Scientist: The binder covers a short helix and neighbouring loops on retinol binding protein 2. What is that surface like?

The target is MPANFSGTWEMEKNDNFEGYMKALDIDFATRKIAVHLSQTKEIEQNGDSFKTKTLSTFRNYDVDFTIGVEFEEYTKGLDNRKVKTLVTWEGDKLVCVQKGDKKNRGWKQWIEGDKLYLELTCEDQLCLQVFKKK

The starting minibinder is DEVEQQYARFLYKPGAPAEEQLANIKRKHRSAMRLLKEVIKYLEQAPDAGSAEDKSRIRKLKEIRSKIRKAYAKMKAKALVAVATGTEVDPDDQ

Predicted structure:
């Protein structure tokens, strides 16, 4: 049975988000403020179709995707880039590649126990986020 | 202080003449302060504002506010002198 990401998830860990943002060329002031913000993820999964919302104190980001279907993603409110995004299954994990001008950009998302793990990468930086189900 | 020094460098526009530096310093600081004030206000007014975690976040953001205000005051003063004397701004100068 594939992993079920549906639910509302509240952030409890955000390790090295400043490094990740720096790799995306996010300015110093924004990075210093943003590292102190909490995030909530709302995920609606229906088979291979996902509707996702990332809610934070001052910015919300919505992205919908279907596994195996490449689409153009606009990272509004983060680094404001257009990337070509492809999400696939790797076992029970979602693996995302975001093709654009930044190398090694993507993320992996999986569930262990009652927690959602999100690993964000860009160039040599890795940010680990952990969420608990609400 | 590292936050103060990094913020001074953020306010600095390489190669800009002194009048443009002053305008750039003011514009960047206004933008940073607007964002910071909105975030602090939201956290203070949120239904769970009393949690220890949210109080710690507010305290850290207020510490950042104090540091960037100090760095701004120094950079603005340098830019005003630079305009008056026709000299350059050095963000690393004390």
């Amino acid at each position: 049975m594939p992993a079920n990401f549906s639910g509302t998830w509240e952030m409890e860990k955000n390790d090295n988000f400043e490094g990740y943002m720096k790799a995306l060329d996010i300015d110093f002031a924004t990075r210093k403020i943003a590292v102190h913000l909490s995030q909530t993820k709302e995920i609606e999964q229906n088979g291979d179709s996902f509707k996702t919302k990332t809610l934070s104190t001052f910015r919300n980001y919505d992205v919908d995707f279907t596994i195996g279907v490449e689409f153009e993603e606009y990272t509004k409110g983060l680094d404001n880039r257009k990337v070509k995004t492809l999400v696939t299954w790797e076992g029970d994990k979602l693996v995302c590649v975001q093709k654009g001008d930044k190398k090694n950009r993507g993320w992996k998302q999986w569930i262990e126990g009652d927690k959602l793990y999100l690993e964000l990468t860009c160039e040599d930086q890795l940010c680990l986020q952990v969420f608990k189900k609400k | 202080d590292e936050v103060e020094q990094q913020y001074a460098r953020f306010l600095y526009k390489p190669g800009a003449p002194a009048e443009e530096q002053l305008a750039n310093i003011k514009r960047k600081h206004r933008s940073a302060m607007r964002l910071l004030k909105e975030v602090i206000k939201y956290l203070e007014q949120a239904p769970d504002a009393g949690s220890a975690e949210d109080k710690s976040r507010i305290r850290k953001l207020k510490e950042i506010r104090s540091k960037i205000r100090k760095a701004y005051a120094k950079m603005k003063a340098k830019a005003l002198v630079a305009v008056a004397t026709g000299t350059e701004v050095d963000p690393d100068d004390q």

Colleague: The target's Phe28, Ala29, Ile33, Leu37 and Phe58 form a hydrophobic patch, bordered by Asp27, Lys32, His36 and Thr57. All structures and binding outcomes here are computed, not measured.

Scientist: Is the binder improved by changing its glutamate 38 to phenylalanine?

Colleague: It appears not; predicted binding is about the same. Glu38, in helix 2, has no steady contact, while the ring rests on the target's Thr57. That brings no clear benefit, so the starting design stays.

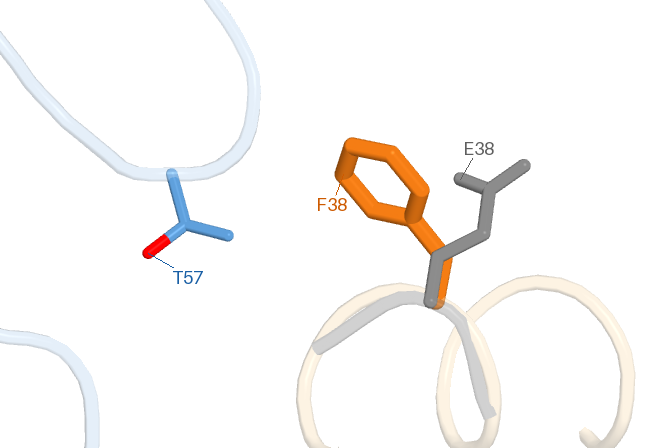
Glutamate 38 to phenylalanine, with the old side chain gray, the new one orange and target Thr57 blue. Only one of the repeated predictions is pictured each time, with dashes for its possible hydrogen bonds; only those that persist from model to model count as bonds in the text.

Scientist: Would swapping in the valine 3 to alanine mutant help?

Colleague: No, it is a large predicted setback. Val3, in helix 1, only grazes the target's Phe28 and Lys32, yet the mutant cannot be placed reliably on the target. Such light contacts don't explain the loss.

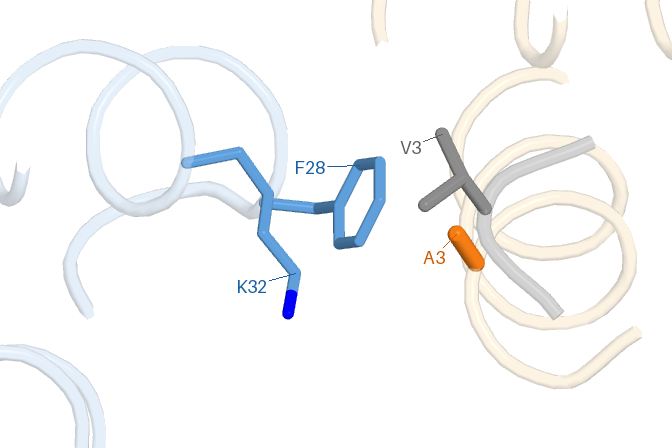
Valine 3 to alanine, with target Phe28 and Lys32.

Scientist: Is binding lower or higher after glutamine 6 to tyrosine?

Colleague: Much lower, by prediction. Gln6, in helix 1, lies against the target's Phe28, and with tyrosine no dependable binding arrangement emerges. The ring may be too bulky here.

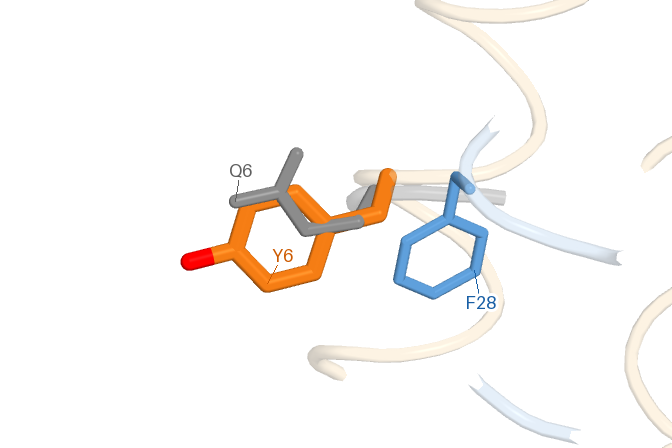
Glutamine 6 to tyrosine, with target Phe28.

Scientist: Does tyrosine 42 to glycine improve the binder?

Colleague: It appears so in the model, making this the best design so far. Tyr42, in helix 2, presses on the target's Thr57, which glycine hardly reaches. The binder's Glu38 gains a backbone hydrogen bond to Thr57, and its Val39 meets the target's His36, though its Lys60 loses that histidine. Removing the ring may let the helix settle differently.

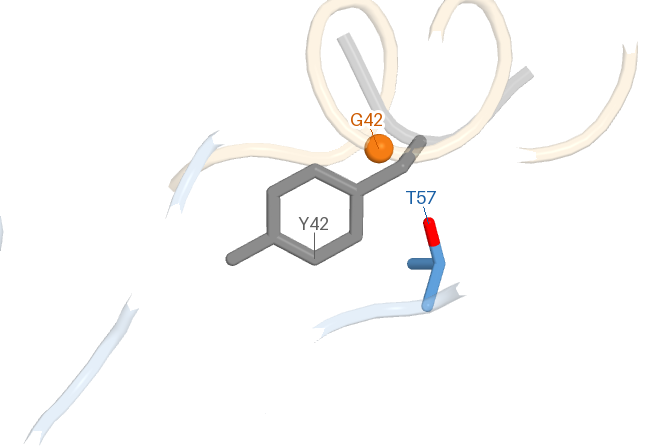
Tyrosine 42 to glycine near target Thr57, with the old binder laid onto the new pose.

Scientist: Would trading that design for its isoleucine 64 to leucine mutant help?

Colleague: Yes, a predicted improvement, and it carries forward. Ile64, in helix 3, just brushes the target's Lys32, whereas leucine packs against Lys32 and Ile33, perhaps because it branches farther from the backbone. The binder's Tyr7 and Val39 pick up the target's Phe28 and Phe58 respectively, and its Arg57 hydrogen-bonds to the target's His36 backbone. The contacts gained with Gly42 disappear.

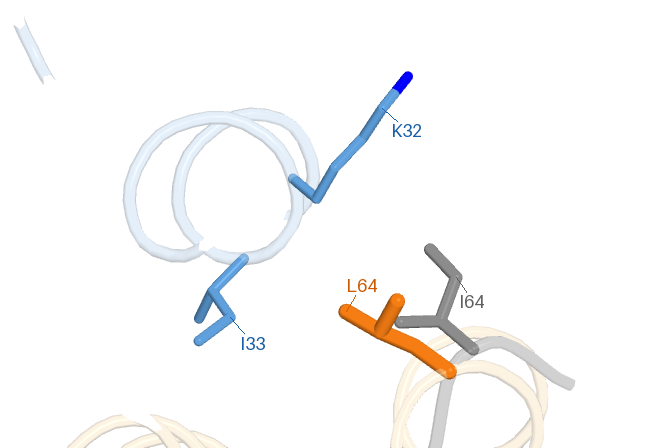
Isoleucine 64 to leucine, with target Lys32 and Ile33.

Scientist: Does binding fall or rise with glutamine 6 to tryptophan?

Colleague: It is predicted to fall sharply. Tryptophan still touches the target's Phe28, but the binder's Phe10 loses the target's Asp27 and Ala29. As with tyrosine, a large ring here may disturb how helix 1 sits.

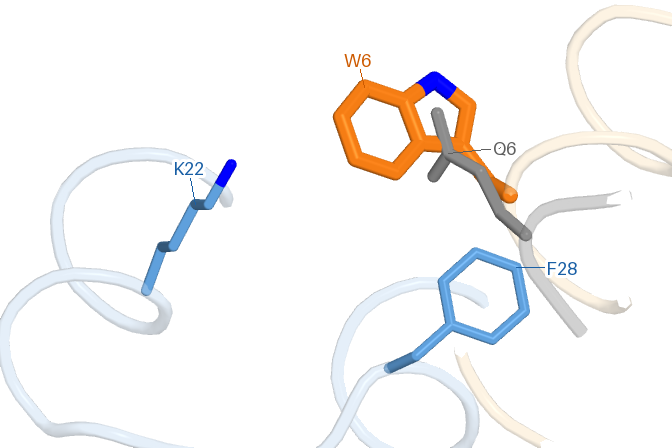
Glutamine 6 to tryptophan, with target Lys22 and Phe28.

Scientist: Is the binder improved by phenylalanine 10 to tyrosine?

Colleague: It appears not; modelled binding hardly changes, so Phe10 stays. This helix 1 ring lies on the target's Asp27 and Ala29. Tyrosine hydrogen-bonds to Asp27 and contacts Phe28 and Ala29. The bond may only repay the cost of taking those polar groups out of water.

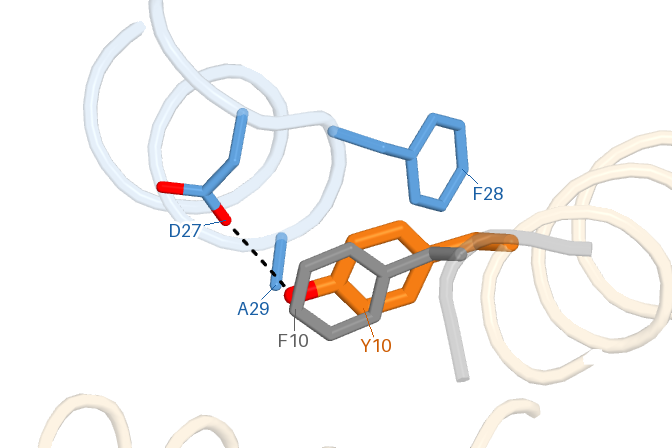
Phenylalanine 10 to tyrosine, with target Asp27, Phe28 and Ala29.

Scientist: Would switching to the glutamate 38 to leucine mutant be an advance?

Colleague: No, it is predicted to be a lateral move, and isn't kept. The binder's Glu38 now rests on the target's Phe58, while leucine makes a backbone hydrogen bond to Thr57. The binder's Val39 loses Phe58 and its Arg57 loses its hydrogen bond, so gains and losses may cancel.

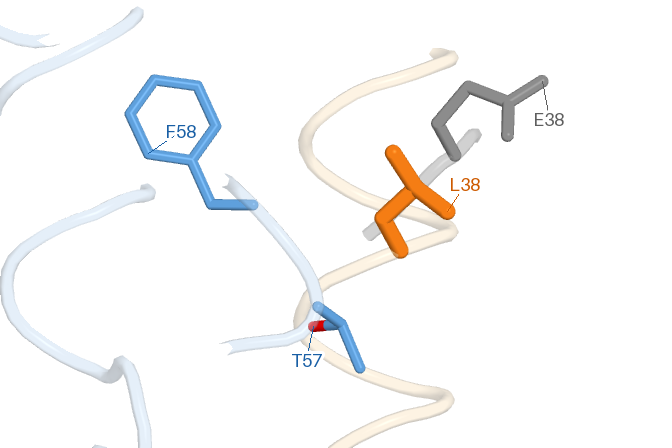
Glutamate 38 to leucine, with target Thr57 and Phe58.

Scientist: Is binding lower or higher after tyrosine 7 to phenylalanine?

Colleague: Lower, in the prediction. This helix 1 ring keeps the target's Phe28 and adds Ala29, but the binder's Arg57 loses its bond to the target's His36. The local contacts don't explain the decline; that distant loss might.

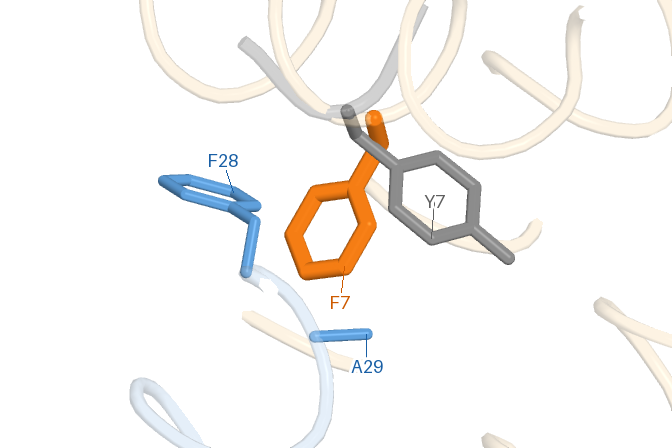
Tyrosine 7 to phenylalanine, with target Phe28 and Ala29.

Scientist: Do glutamate 38 to methionine and leucine 61 to phenylalanine together improve the binder?

Colleague: It appears not; predicted binding worsens greatly. Methionine touches the target's Phe58 as glutamate does. In helix 3, Phe61 keeps the target's Ile33 and His36 and adds Leu37, but the binder's Lys60 loses His36 and its Leu64 loses Ile33. Crowding is plausible, though neither substitution can be blamed alone.

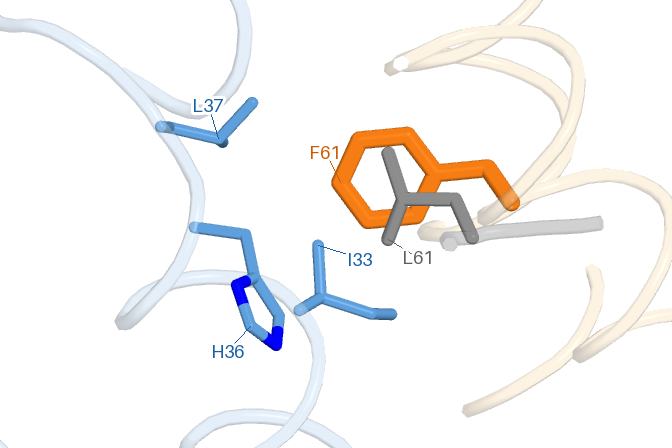
Leucine 61 to phenylalanine, with target Ile33, His36 and Leu37.

Scientist: Would replacing the best design so far with its isoleucine 68 to phenylalanine mutant help?

Colleague: Yes, a computed improvement, so Phe68 joins Gly42 and Leu64. Ile68, in helix 3, makes no lasting contact, whereas phenylalanine reaches the target's Phe28 and Ala29. The longer side chain probably covers hydrophobic surface that isoleucine cannot.

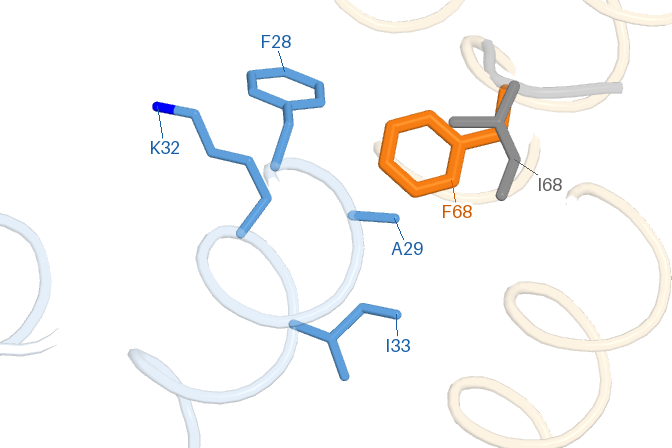
Isoleucine 68 to phenylalanine, with target Phe28, Ala29, Lys32 and Ile33.

Scientist: On that background, is binding lower or higher after phenylalanine 10 to tyrosine?

Colleague: Neither; it is predicted to be essentially the same, and Phe10 remains. Both rings contact the target's Asp27, Phe28 and Ala29. Tyrosine adds a hydrogen bond to Asp27, while the binder's Tyr7 loses Ala29, possibly an even trade.

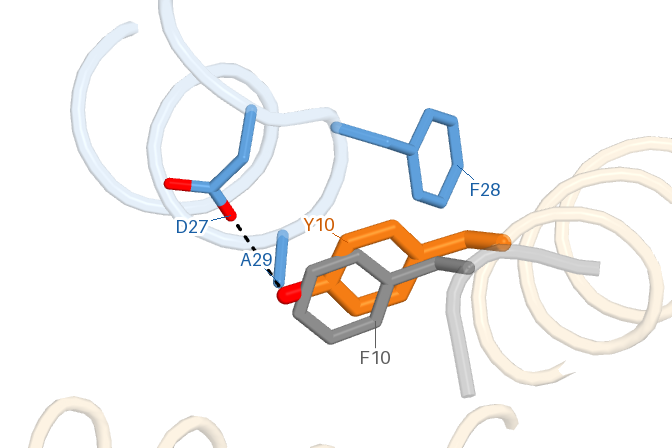
Phenylalanine 10 to tyrosine, with target Asp27, Phe28 and Ala29.

Scientist: Is the binder improved by valine 81 to alanine?

Colleague: It appears not; the prediction barely moves, and valine stays. Neither side chain steadily contacts the target from this part of helix 3, which probably explains the indifference.

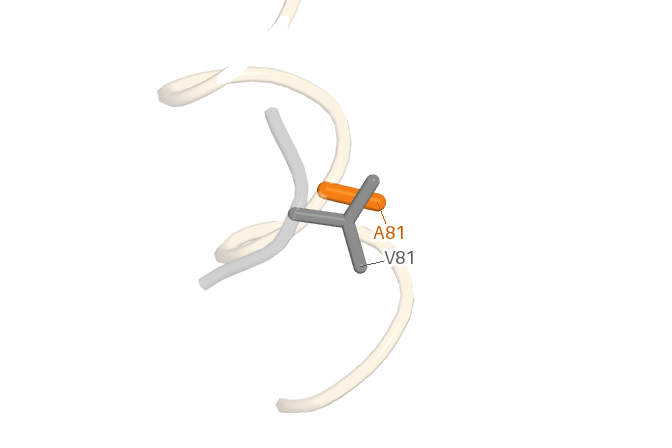
Valine 81 to alanine, with no target residue close enough to draw.

Scientist: Would a mutant with leucine 36 to phenylalanine and phenylalanine 68 to tyrosine be a better choice?

Colleague: No, it is a large predicted setback. Position 36, in helix 2, touches the target's Ile33 either way. Tyr68 keeps the target's Ala29, hydrogen-bonds to its backbone and adds Ile33, but gives up Phe28. Either extra bulk or a hydroxyl in a greasy patch could hurt; their effects aren't separated.

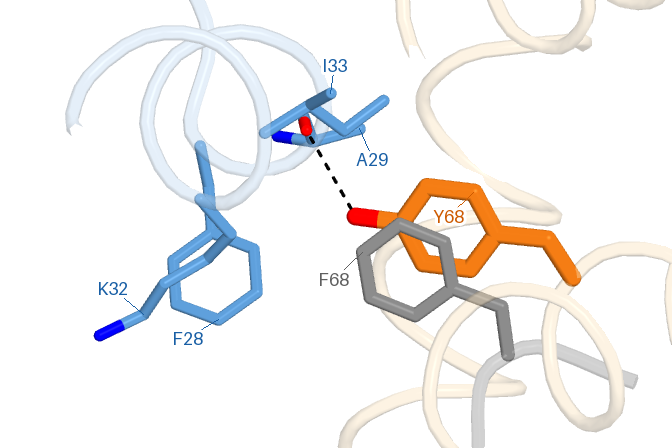
Phenylalanine 68 to tyrosine, with target Phe28, Ala29, Lys32 and Ile33.

Scientist: Is binding lower or higher with both phenylalanine 10 to tyrosine and glutamate 38 to phenylalanine?

Colleague: Higher, by prediction, and both are kept. Tyr10 again adds a hydrogen bond to the target's Asp27, while the binder's Tyr7 loses the target's Ala29. Glu38 only skims the target's Phe58, and Phe38 skims Thr57 too. Each substitution alone is about neutral, though Phe38 alone appears only on the starting design. They may work together, but these contacts don't show how.

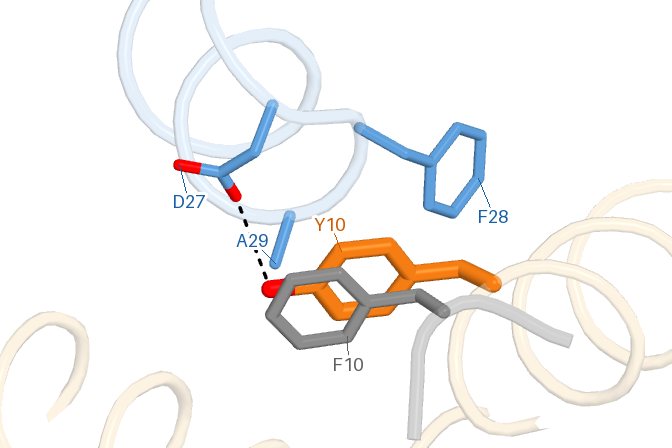
Phenylalanine 10 to tyrosine, with target Asp27, Phe28 and Ala29.

Scientist: Does arginine 57 to tyrosine improve this binder?

Colleague: It appears not; modelled binding is far worse. Arg57, in helix 3, hydrogen-bonds to the target's His36 backbone and lies against Ser38. Tyrosine merely rests on His36. A rigid ring probably cannot mimic arginine's long, flexible hydrogen-bond donor.

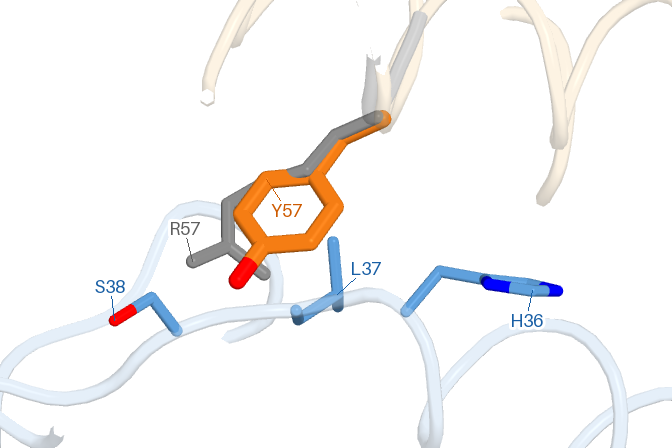
Arginine 57 to tyrosine, with target His36, Leu37 and Ser38.

Scientist: Which design ranks highest overall?

Colleague: The one carrying Tyr10, Phe38, Gly42, Leu64 and Phe68, which is predicted to bind far better than the start.

Its sequence is DEVEQQYARYLYKPGAPAEEQLANIKRKHRSAMRLLKFVIKGLEQAPDAGSAEDKSRIRKLKELRSKFRKAYAKMKAKALVAVATGTEVDPDDQ

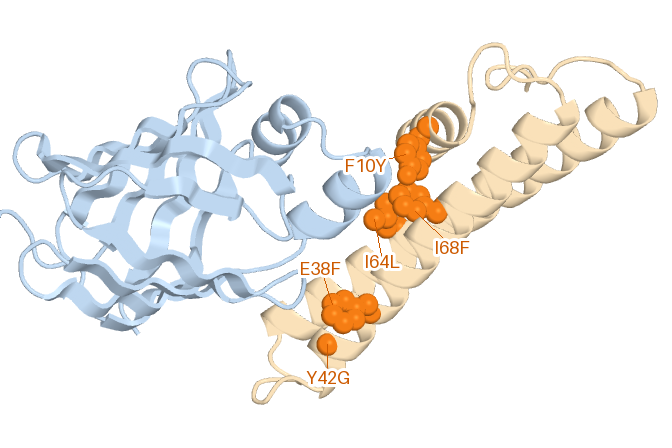
The whole final complex, with the target pale blue, the binder pale orange and side chains that differ from the start as orange spheres.

Scientist: What does this target want from a binder?

Colleague: The predictions favor closely fitted hydrophobic packing with hydrogen bonds at its edges. The binder's aromatic Tyr7, Tyr10 and Phe68, along with Gln6, gather around the target's Phe28. Its aliphatic Leu35, Leu36, Val39, Leu61 and Leu64 surround the target's Ile33, while its Leu43 and Lys60 meet the target's Thr57 and His36. The binder's Arg57 bonds to the His36 backbone, and its Tyr10 to the target's Asp27, although that tyrosine shows a gain only alongside Phe38.

In the binder, they also favor glycine over tyrosine at 42, and keeping Val3, Tyr7 and Arg57. They disfavor large rings at 6, Met38 paired with Phe61, and Phe36 paired with Tyr68. An added contact often brings no predicted gain, especially when existing ones are lost.